Client: How can a small binder cover exposed aromatic and aliphatic side chains while accommodating the charges around them? That is the problem at this site on an SRPBCC family protein from Azospirillum.

The target: MPLVTATSHLPVPARRVWPLVRWNGALGDWYPGAVSVIVEGAGKGALRRLRLYDGAPVVHRLEHVSRIDDAYTYAVVEGPYPVADLLAQIRLRADGERQAALDWTATFRPLSTHPNQGAEAEAERFVRDLYDAGMARLRSLLQP

The starting minibinder: MAKKRRRLTEEEVERLEKLAKKLGKEHGLKPSLVAFVGITRAIVKYGPTPSAEQVAKYMEEFVR

Folding the sequences together gives this model.
Amino acid sequence: MPLVTATSHLPVPARRVWPLVRWNGALGDWYPGAVSVIVEGAGKGALRRLRLYDGAPVVHRLEHVSRIDDAYTYAVVEGPYPVADLLAQIRLRADGERQAALDWTATFRPLSTHPNQGAEAEAERFVRDLYDAGMARLRSLLQP
Amino acid sequence: MAKKRRRLTEEEVERLEKLAKKLGKEHGLKPSLVAFVGITRAIVKYGPTPSAEQVAKYMEEFVR
């Protein structure tokens, strides 16, 4: 099963990062292409509905919120993605008082849109590009 | 950045949406996938607020 992890080391305290990345945070400010985000419900099963710049929907479902770490897991149940069964985790770690590390991890299955050649590699590239783009947007927001 | 990088205007979004539909139809792909790949790859390459032209470049590259 393909797995992608993107990690960003941020020169700001974790308390500056969490409001942007938490489940009901500011995802609309940094998720690539997002123009609006609405959260419906609370706890496991809650939905996070994004609208992308071309009008396309992305829908996340909250699967688990960690009680010990700043971390949560969500499924992507709808989106313009060449992958299925996308399960993602956001985990934020303090690294002292002035730094933080953010992990964005996913497991997924490639969809058979071009099934015979590099489907797994193309799906991995898609997820990596999505997460790298999100990390770039996030870092831009956290600069002075 | 130092240069004022702006959000896409409504006119730029409409142009990109039309391009995504055209390319999707021509290549048997969902227009929304073409649009999403365009914006994500443009952000990776050019930074967090790419221009419409940079997004369009990656839509076209994706379908080739």

Consultant: We can compare each variant with the incumbent, the best design so far. All structures and binding outcomes here are computed predictions, not assay measurements.

Client: Would the binder mutation Ala35→Phe help or hurt the interaction?

Consultant: Hurt, by prediction. Ala35, in helix 2, lies against target Tyr53 and Asp54, its backbone hydrogen-bonded to Tyr53. The variant has no reliable pose; a ring may not fit there.

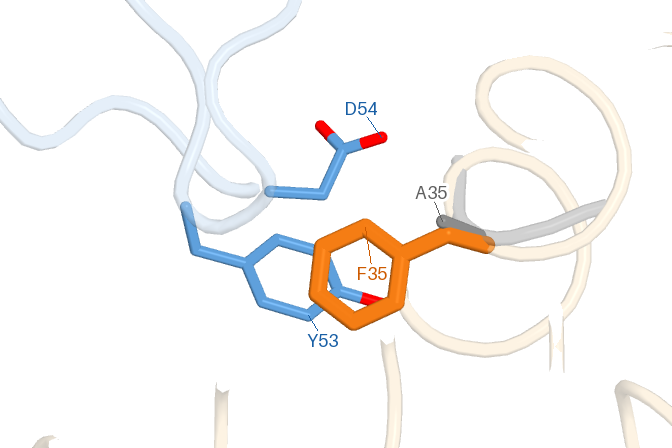
Ala35→Phe on the earlier pose, with the old side chain gray, the new orange, and target Tyr53 and Asp54 blue. Dashes in these pictures mark polar contacts in a single prediction; a bond that most other predictions lack is treated as absent in the text.

Client: In which direction does Arg5→Leu push binding?

Consultant: Sharply upward in the prediction, making this the incumbent. Arg5, in a loop, has no stable partner, whereas leucine rests on target Arg137 and Leu141. It probably supplies nonpolar contact while removing a positive charge near Arg137. Binder Lys3 and Arg7 also gain hydrogen bonds to the target backbone.

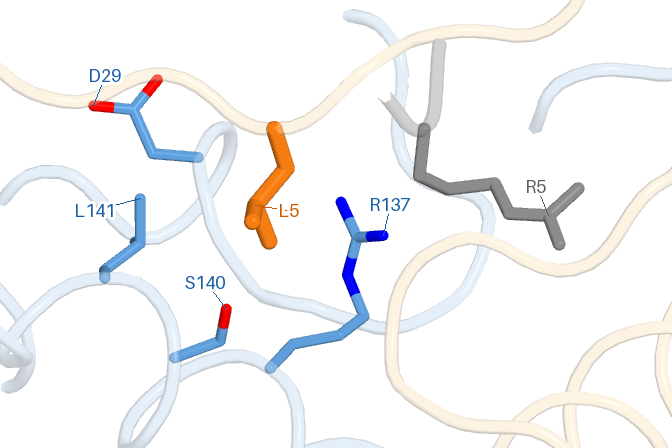
Arg5→Leu on the new pose, with target Arg137 and Leu141.

Client: Is binding preserved, improved, or reduced following Ser32→Phe/Ile39→Leu?

Consultant: Reduced, as modelled. In helix 2, Phe32 reaches beyond target Pro80 to Leu52, Asp54, Ala56 and Tyr81, but Leu39 loses target Gly33, and binder Leu16 and Ala35 let go of target Tyr53. Those losses may outweigh the gains, though neither mutation is isolated.

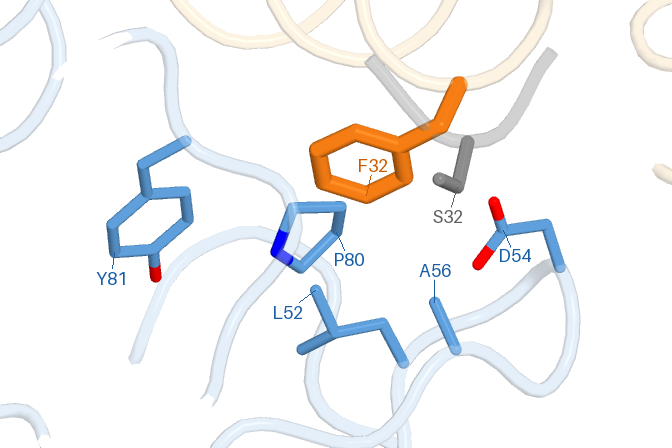
Ser32→Phe with target Leu52, Asp54, Ala56, Pro80 and Tyr81.

Client: I'm tempted to drop Leu33→Tyr. Would that mean missing a better binder?

Consultant: Yes, keep it; predicted binding improves, and it becomes the incumbent. This helix 2 leucine only grazes the target. Tyrosine settles against target Pro82 and Phe126 and hydrogen-bonds to Glu122, so a ring with a polar tip seems to suit this spot. Binder Phe62 also gains contact with target His114.

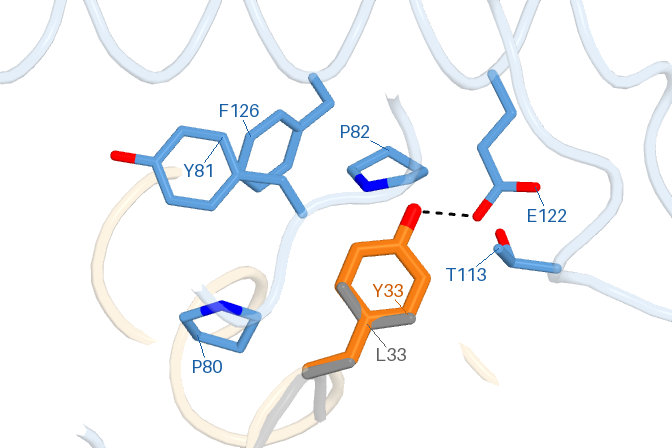
Leu33→Tyr with target Pro82, Glu122 and Phe126.

Client: Could His27→Leu/Pro31→Asn weaken the interaction?

Consultant: Yes, it is predicted to weaken it greatly, leaving no dependable pose. His27 in helix 1 only brushes target Pro115, and Pro31 in helix 2 has no consistent partner, so the contacts don't explain it.

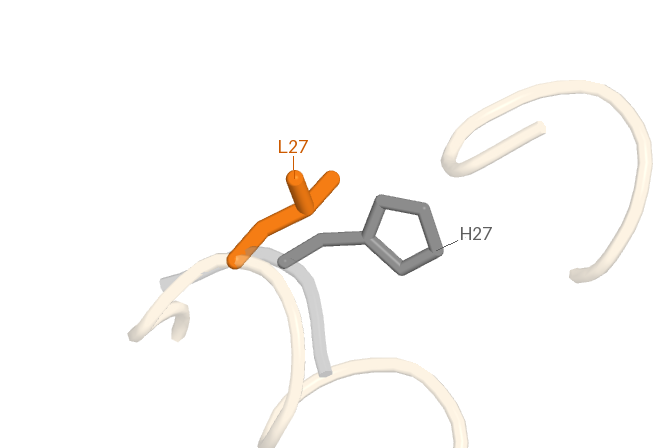
His27→Leu, with no target residue close enough to draw.

Client: Compared with the incumbent, does the His27→Tyr version have improved binding?

Consultant: No, computed binding is on a par, so histidine stays. Tyrosine loses the faint contact with target Pro115, which apparently matters little.

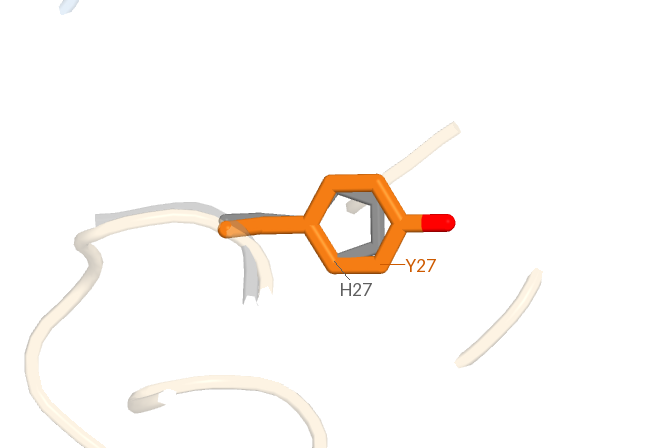
His27→Tyr, with no target residue within drawing range.

Client: Would Ile39→Asn help or hurt?

Consultant: Hurt badly, the prediction says. Ile39 covers target Gly33 and Tyr53, and the variant cannot be placed confidently. A polar amide is probably a poor substitute for hydrocarbon against that surface.

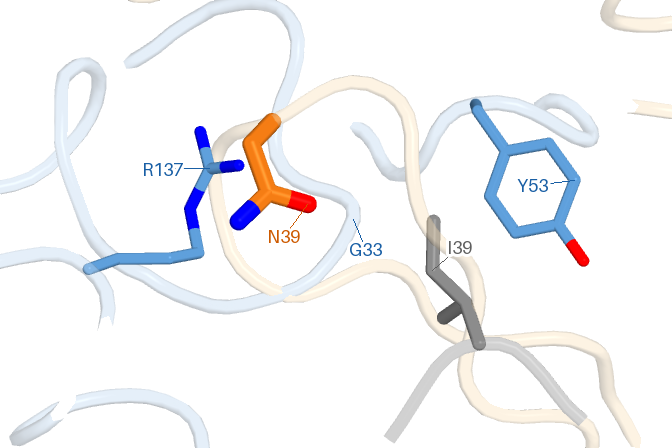
Ile39→Asn on the earlier pose, with target Gly33, Tyr53 and Arg137.

Client: Which way does Leu29→Phe push binding?

Consultant: Nowhere; predicted binding stays put, as does the incumbent. This loop leucine touches target His114 and Pro115. Phenylalanine keeps only His114, and binder Ser32 loses target Pro80, at no evident cost.

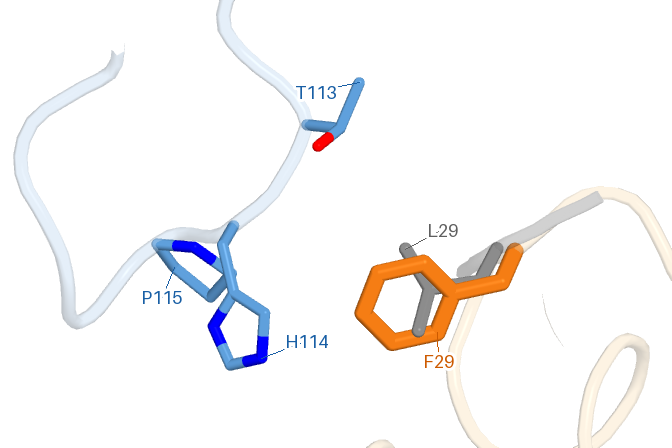
Leu29→Phe with target Thr113, His114 and Pro115.

Client: Is binding preserved, improved, or reduced after Pro31→His?

Consultant: Preserved, as computed, so proline stays. Histidine skims target Asp54 where proline has no lasting contact, seemingly too little to matter.

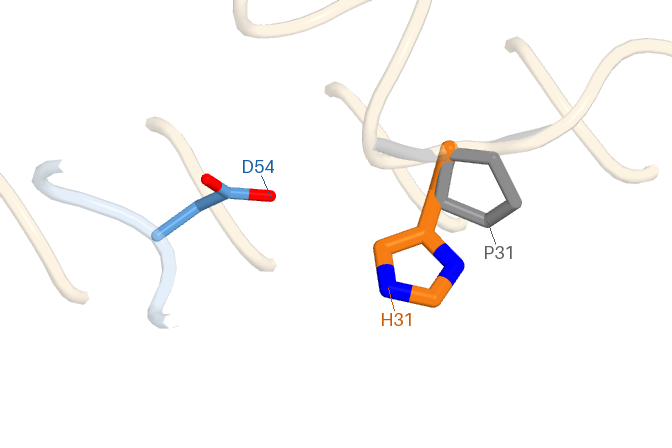
Pro31→His with target Asp54.

Client: If I drop Arg41→Glu from the panel, do I miss a better binder?

Consultant: No, drop it; predicted binding declines steeply, with no trustworthy pose. Arg41 in helix 2 forms a salt bridge with target Asp129, despite lying against positively charged Arg125. Glutamate might complement Arg125, but presumably turns that bridge into repulsion.

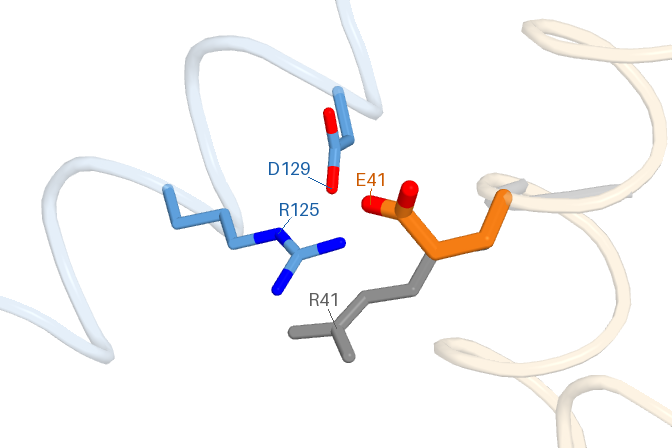
Arg41→Glu on the earlier pose, with target Arg125 and Asp129.

Client: Could Ile43→Gln weaken the interaction?

Consultant: Yes, a large loss is expected. Ile43 in helix 2 nestles against target Pro32, Ala133 and Arg137, while the variant's placement is uncertain. Burying an amide there may cost hydrogen bonds to water without replacing them.

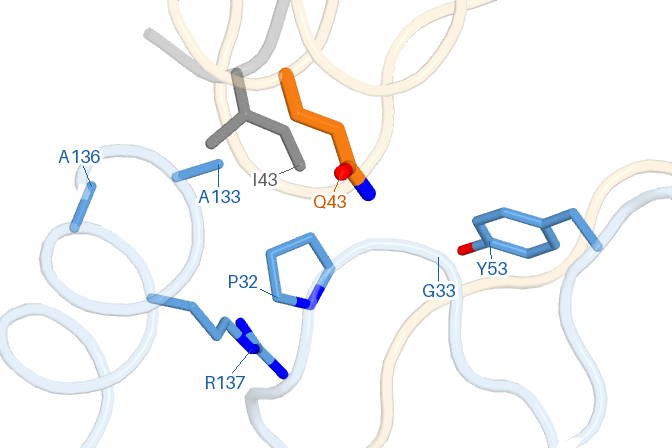
Ile43→Gln with target Pro32, Ala133 and Arg137.

Client: Does the Leu5→Pro/Leu16→Lys version bind better than the incumbent?

Consultant: No, modelled binding falls greatly, and no clear pose emerges. Leu5 meets target Arg137 and Leu141, and Leu16 in helix 1 meets target Tyr53. Proline restricts the backbone and lysine puts charge at a nonpolar contact; either or both could be responsible.

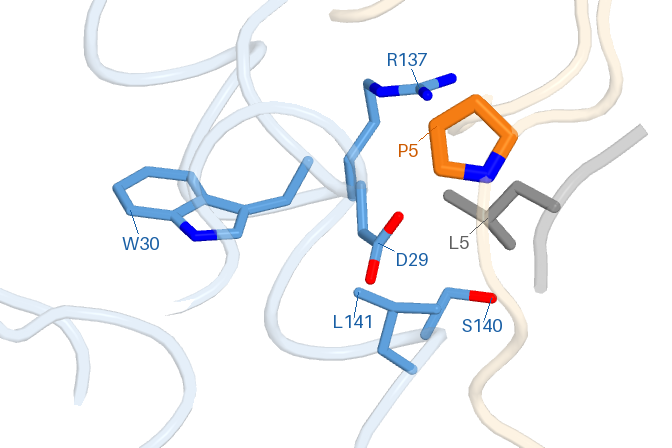
Leu5→Pro on the earlier pose, with target Arg137 and Leu141.

Client: Would Leu5→Ser help or hurt?

Consultant: Hurt severely, by prediction. Serine gives up target Arg137 and Leu141, while binder Arg7 loses target Val35 and binder Glu17 loses target Asp54. Serine is uncharged too, so leucine's advantage over arginine probably involves its nonpolar bulk.

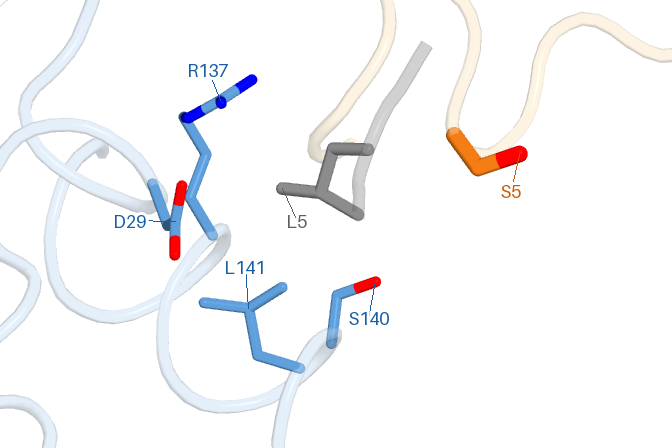
Leu5→Ser with target Arg137 and Leu141.

Client: In which direction does Ser32→Tyr/Val55→Phe push binding?

Consultant: Far downward, as computed, without a reliable pose. Ser32 touches target Pro80, and Val55 in helix 3 scarcely reaches target Tyr53. The larger rings may crowd the interface or the binder's own fold, but their effects can't be separated.

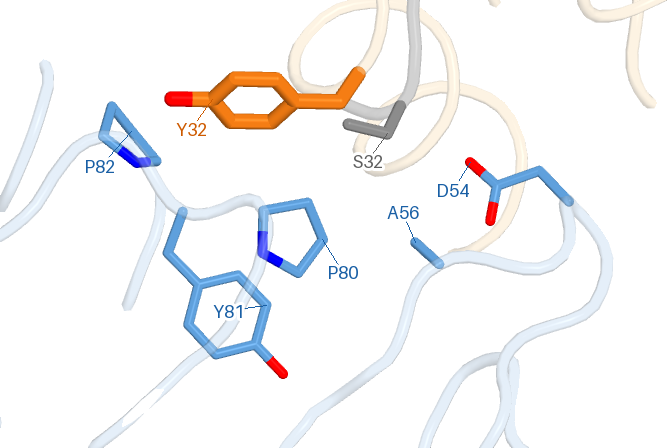
Ser32→Tyr with target Asp54, Ala56 and Pro80.

Client: Is binding preserved, improved, or reduced following Lys3→Ser/Ser32→Leu?

Consultant: Greatly reduced, in the prediction. Loop position 3 trades contact with target Leu141 for a hydrogen bond to the Ser140 backbone. Leu32 adds target Leu52, Asp54 and Ala56, while binder Arg7 shifts from target Val35 to Gly28. The rearranged loop may be costly, though the contacts don't settle it.

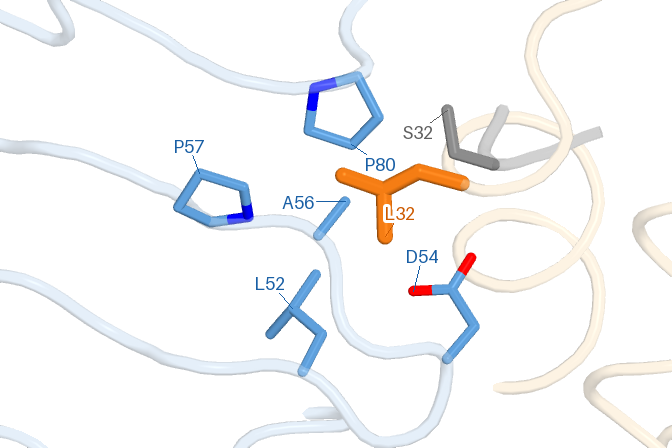
Ser32→Leu with target Leu52, Asp54, Ala56 and Pro80.

Client: Would dropping Val37→Leu mean missing a better binder?

Consultant: No, drop it; modelled binding declines. Val37 in helix 2 sits against target Phe126, which leucine hardly touches despite being larger, and binder Leu29 loses target His114. Valine's compact shape seems to fit better.

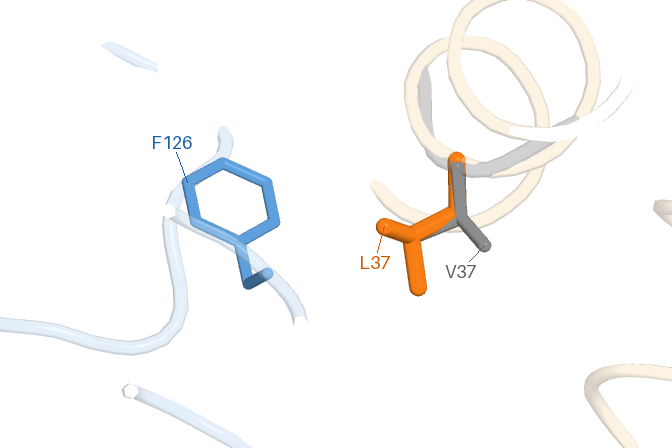
Val37→Leu with target Phe126.

Client: Could Glu17→Gln/Thr40→Ile weaken the interaction?

Consultant: Unlikely; it is predicted to strengthen it, and both mutations join the incumbent. Gln17 in helix 1 removes a negative charge beside target Asp54 and hydrogen-bonds to its backbone. In helix 2, Ile40 keeps target Leu130 and exchanges Pro32 for Phe126 and Asp129. Less repulsion and more nonpolar contact are both plausible causes.

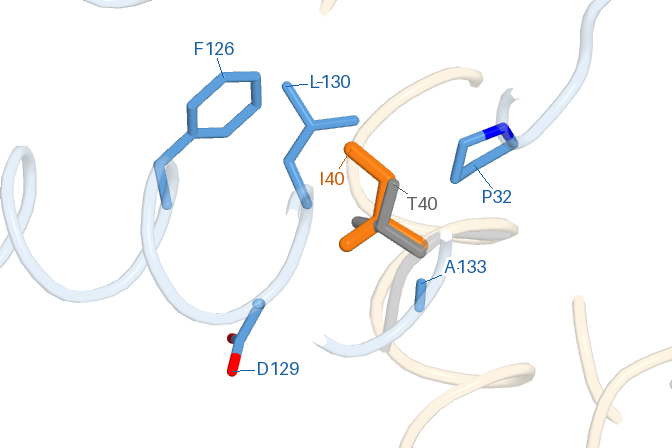
Thr40→Ile with target Pro32, Phe126, Asp129 and Leu130.

Client: Against the incumbent, does Lys4→Val improve binding?

Consultant: No, predicted binding is on a par, so lysine stays. Either side chain at this loop position only grazes target Leu141.

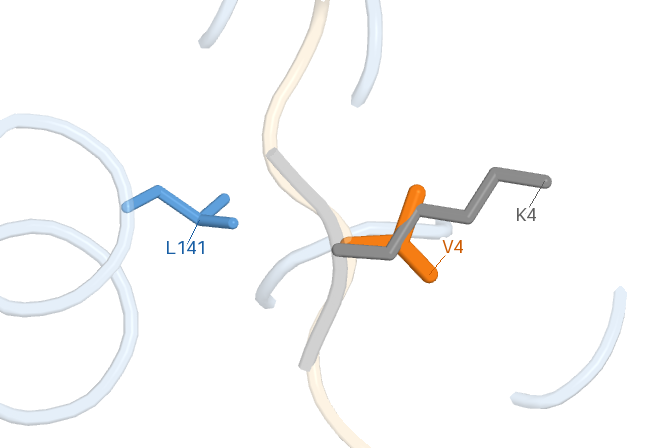
Lys4→Val with target Leu141.

Client: Which design ranks best overall?

Consultant: The one carrying Arg5→Leu/Glu17→Gln/Leu33→Tyr/Thr40→Ile. Its predicted binding is far better than the starting design's, with a confidently modelled interface, although Tyr33's hydrogen bond to target Glu122 no longer appears.

Its sequence: MAKKLRRLTEEEVERLQKLAKKLGKEHGLKPSYVAFVGIIRAIVKYGPTPSAEQVAKYMEEFVR

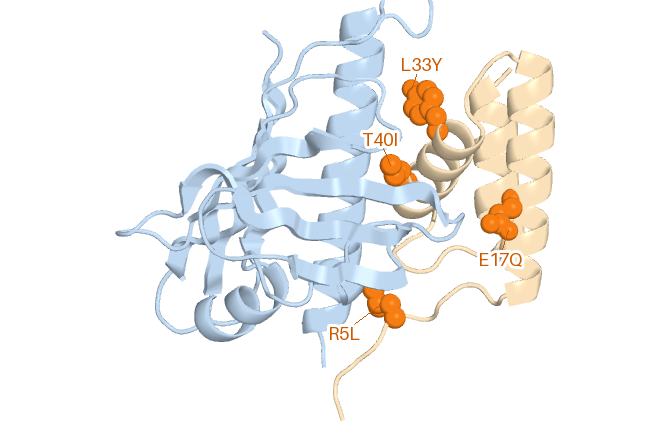
The final complex, target pale blue and binder pale orange, with side chains that differ from the start as orange spheres.

Client: So what does this target want from a binder?

Consultant: The predictions favor a largely nonpolar face on binder helix 2. Phe36, never varied, lies among target Tyr31, Leu52, Pro80, Tyr81, Phe126 and Leu130. Around it, they favor tyrosine at 33, small alanine at 35, compact valine at 37 and isoleucines at 39 and 43, with Arg41 pairing with target Asp129. Leucine at binder position 5 extends the interface to target Arg137 and Leu141, and binder Gln17 and Ile40 are favored as a pair.

They argue against amides at binder positions 39 and 43, glutamate at 41, serine or arginine at 5, and extra bulk at 35 or 37. Large residues at 32 are suspect too, though they appear only alongside other mutations. Those variants also show that added contacts need not improve predicted binding when existing ones are disturbed.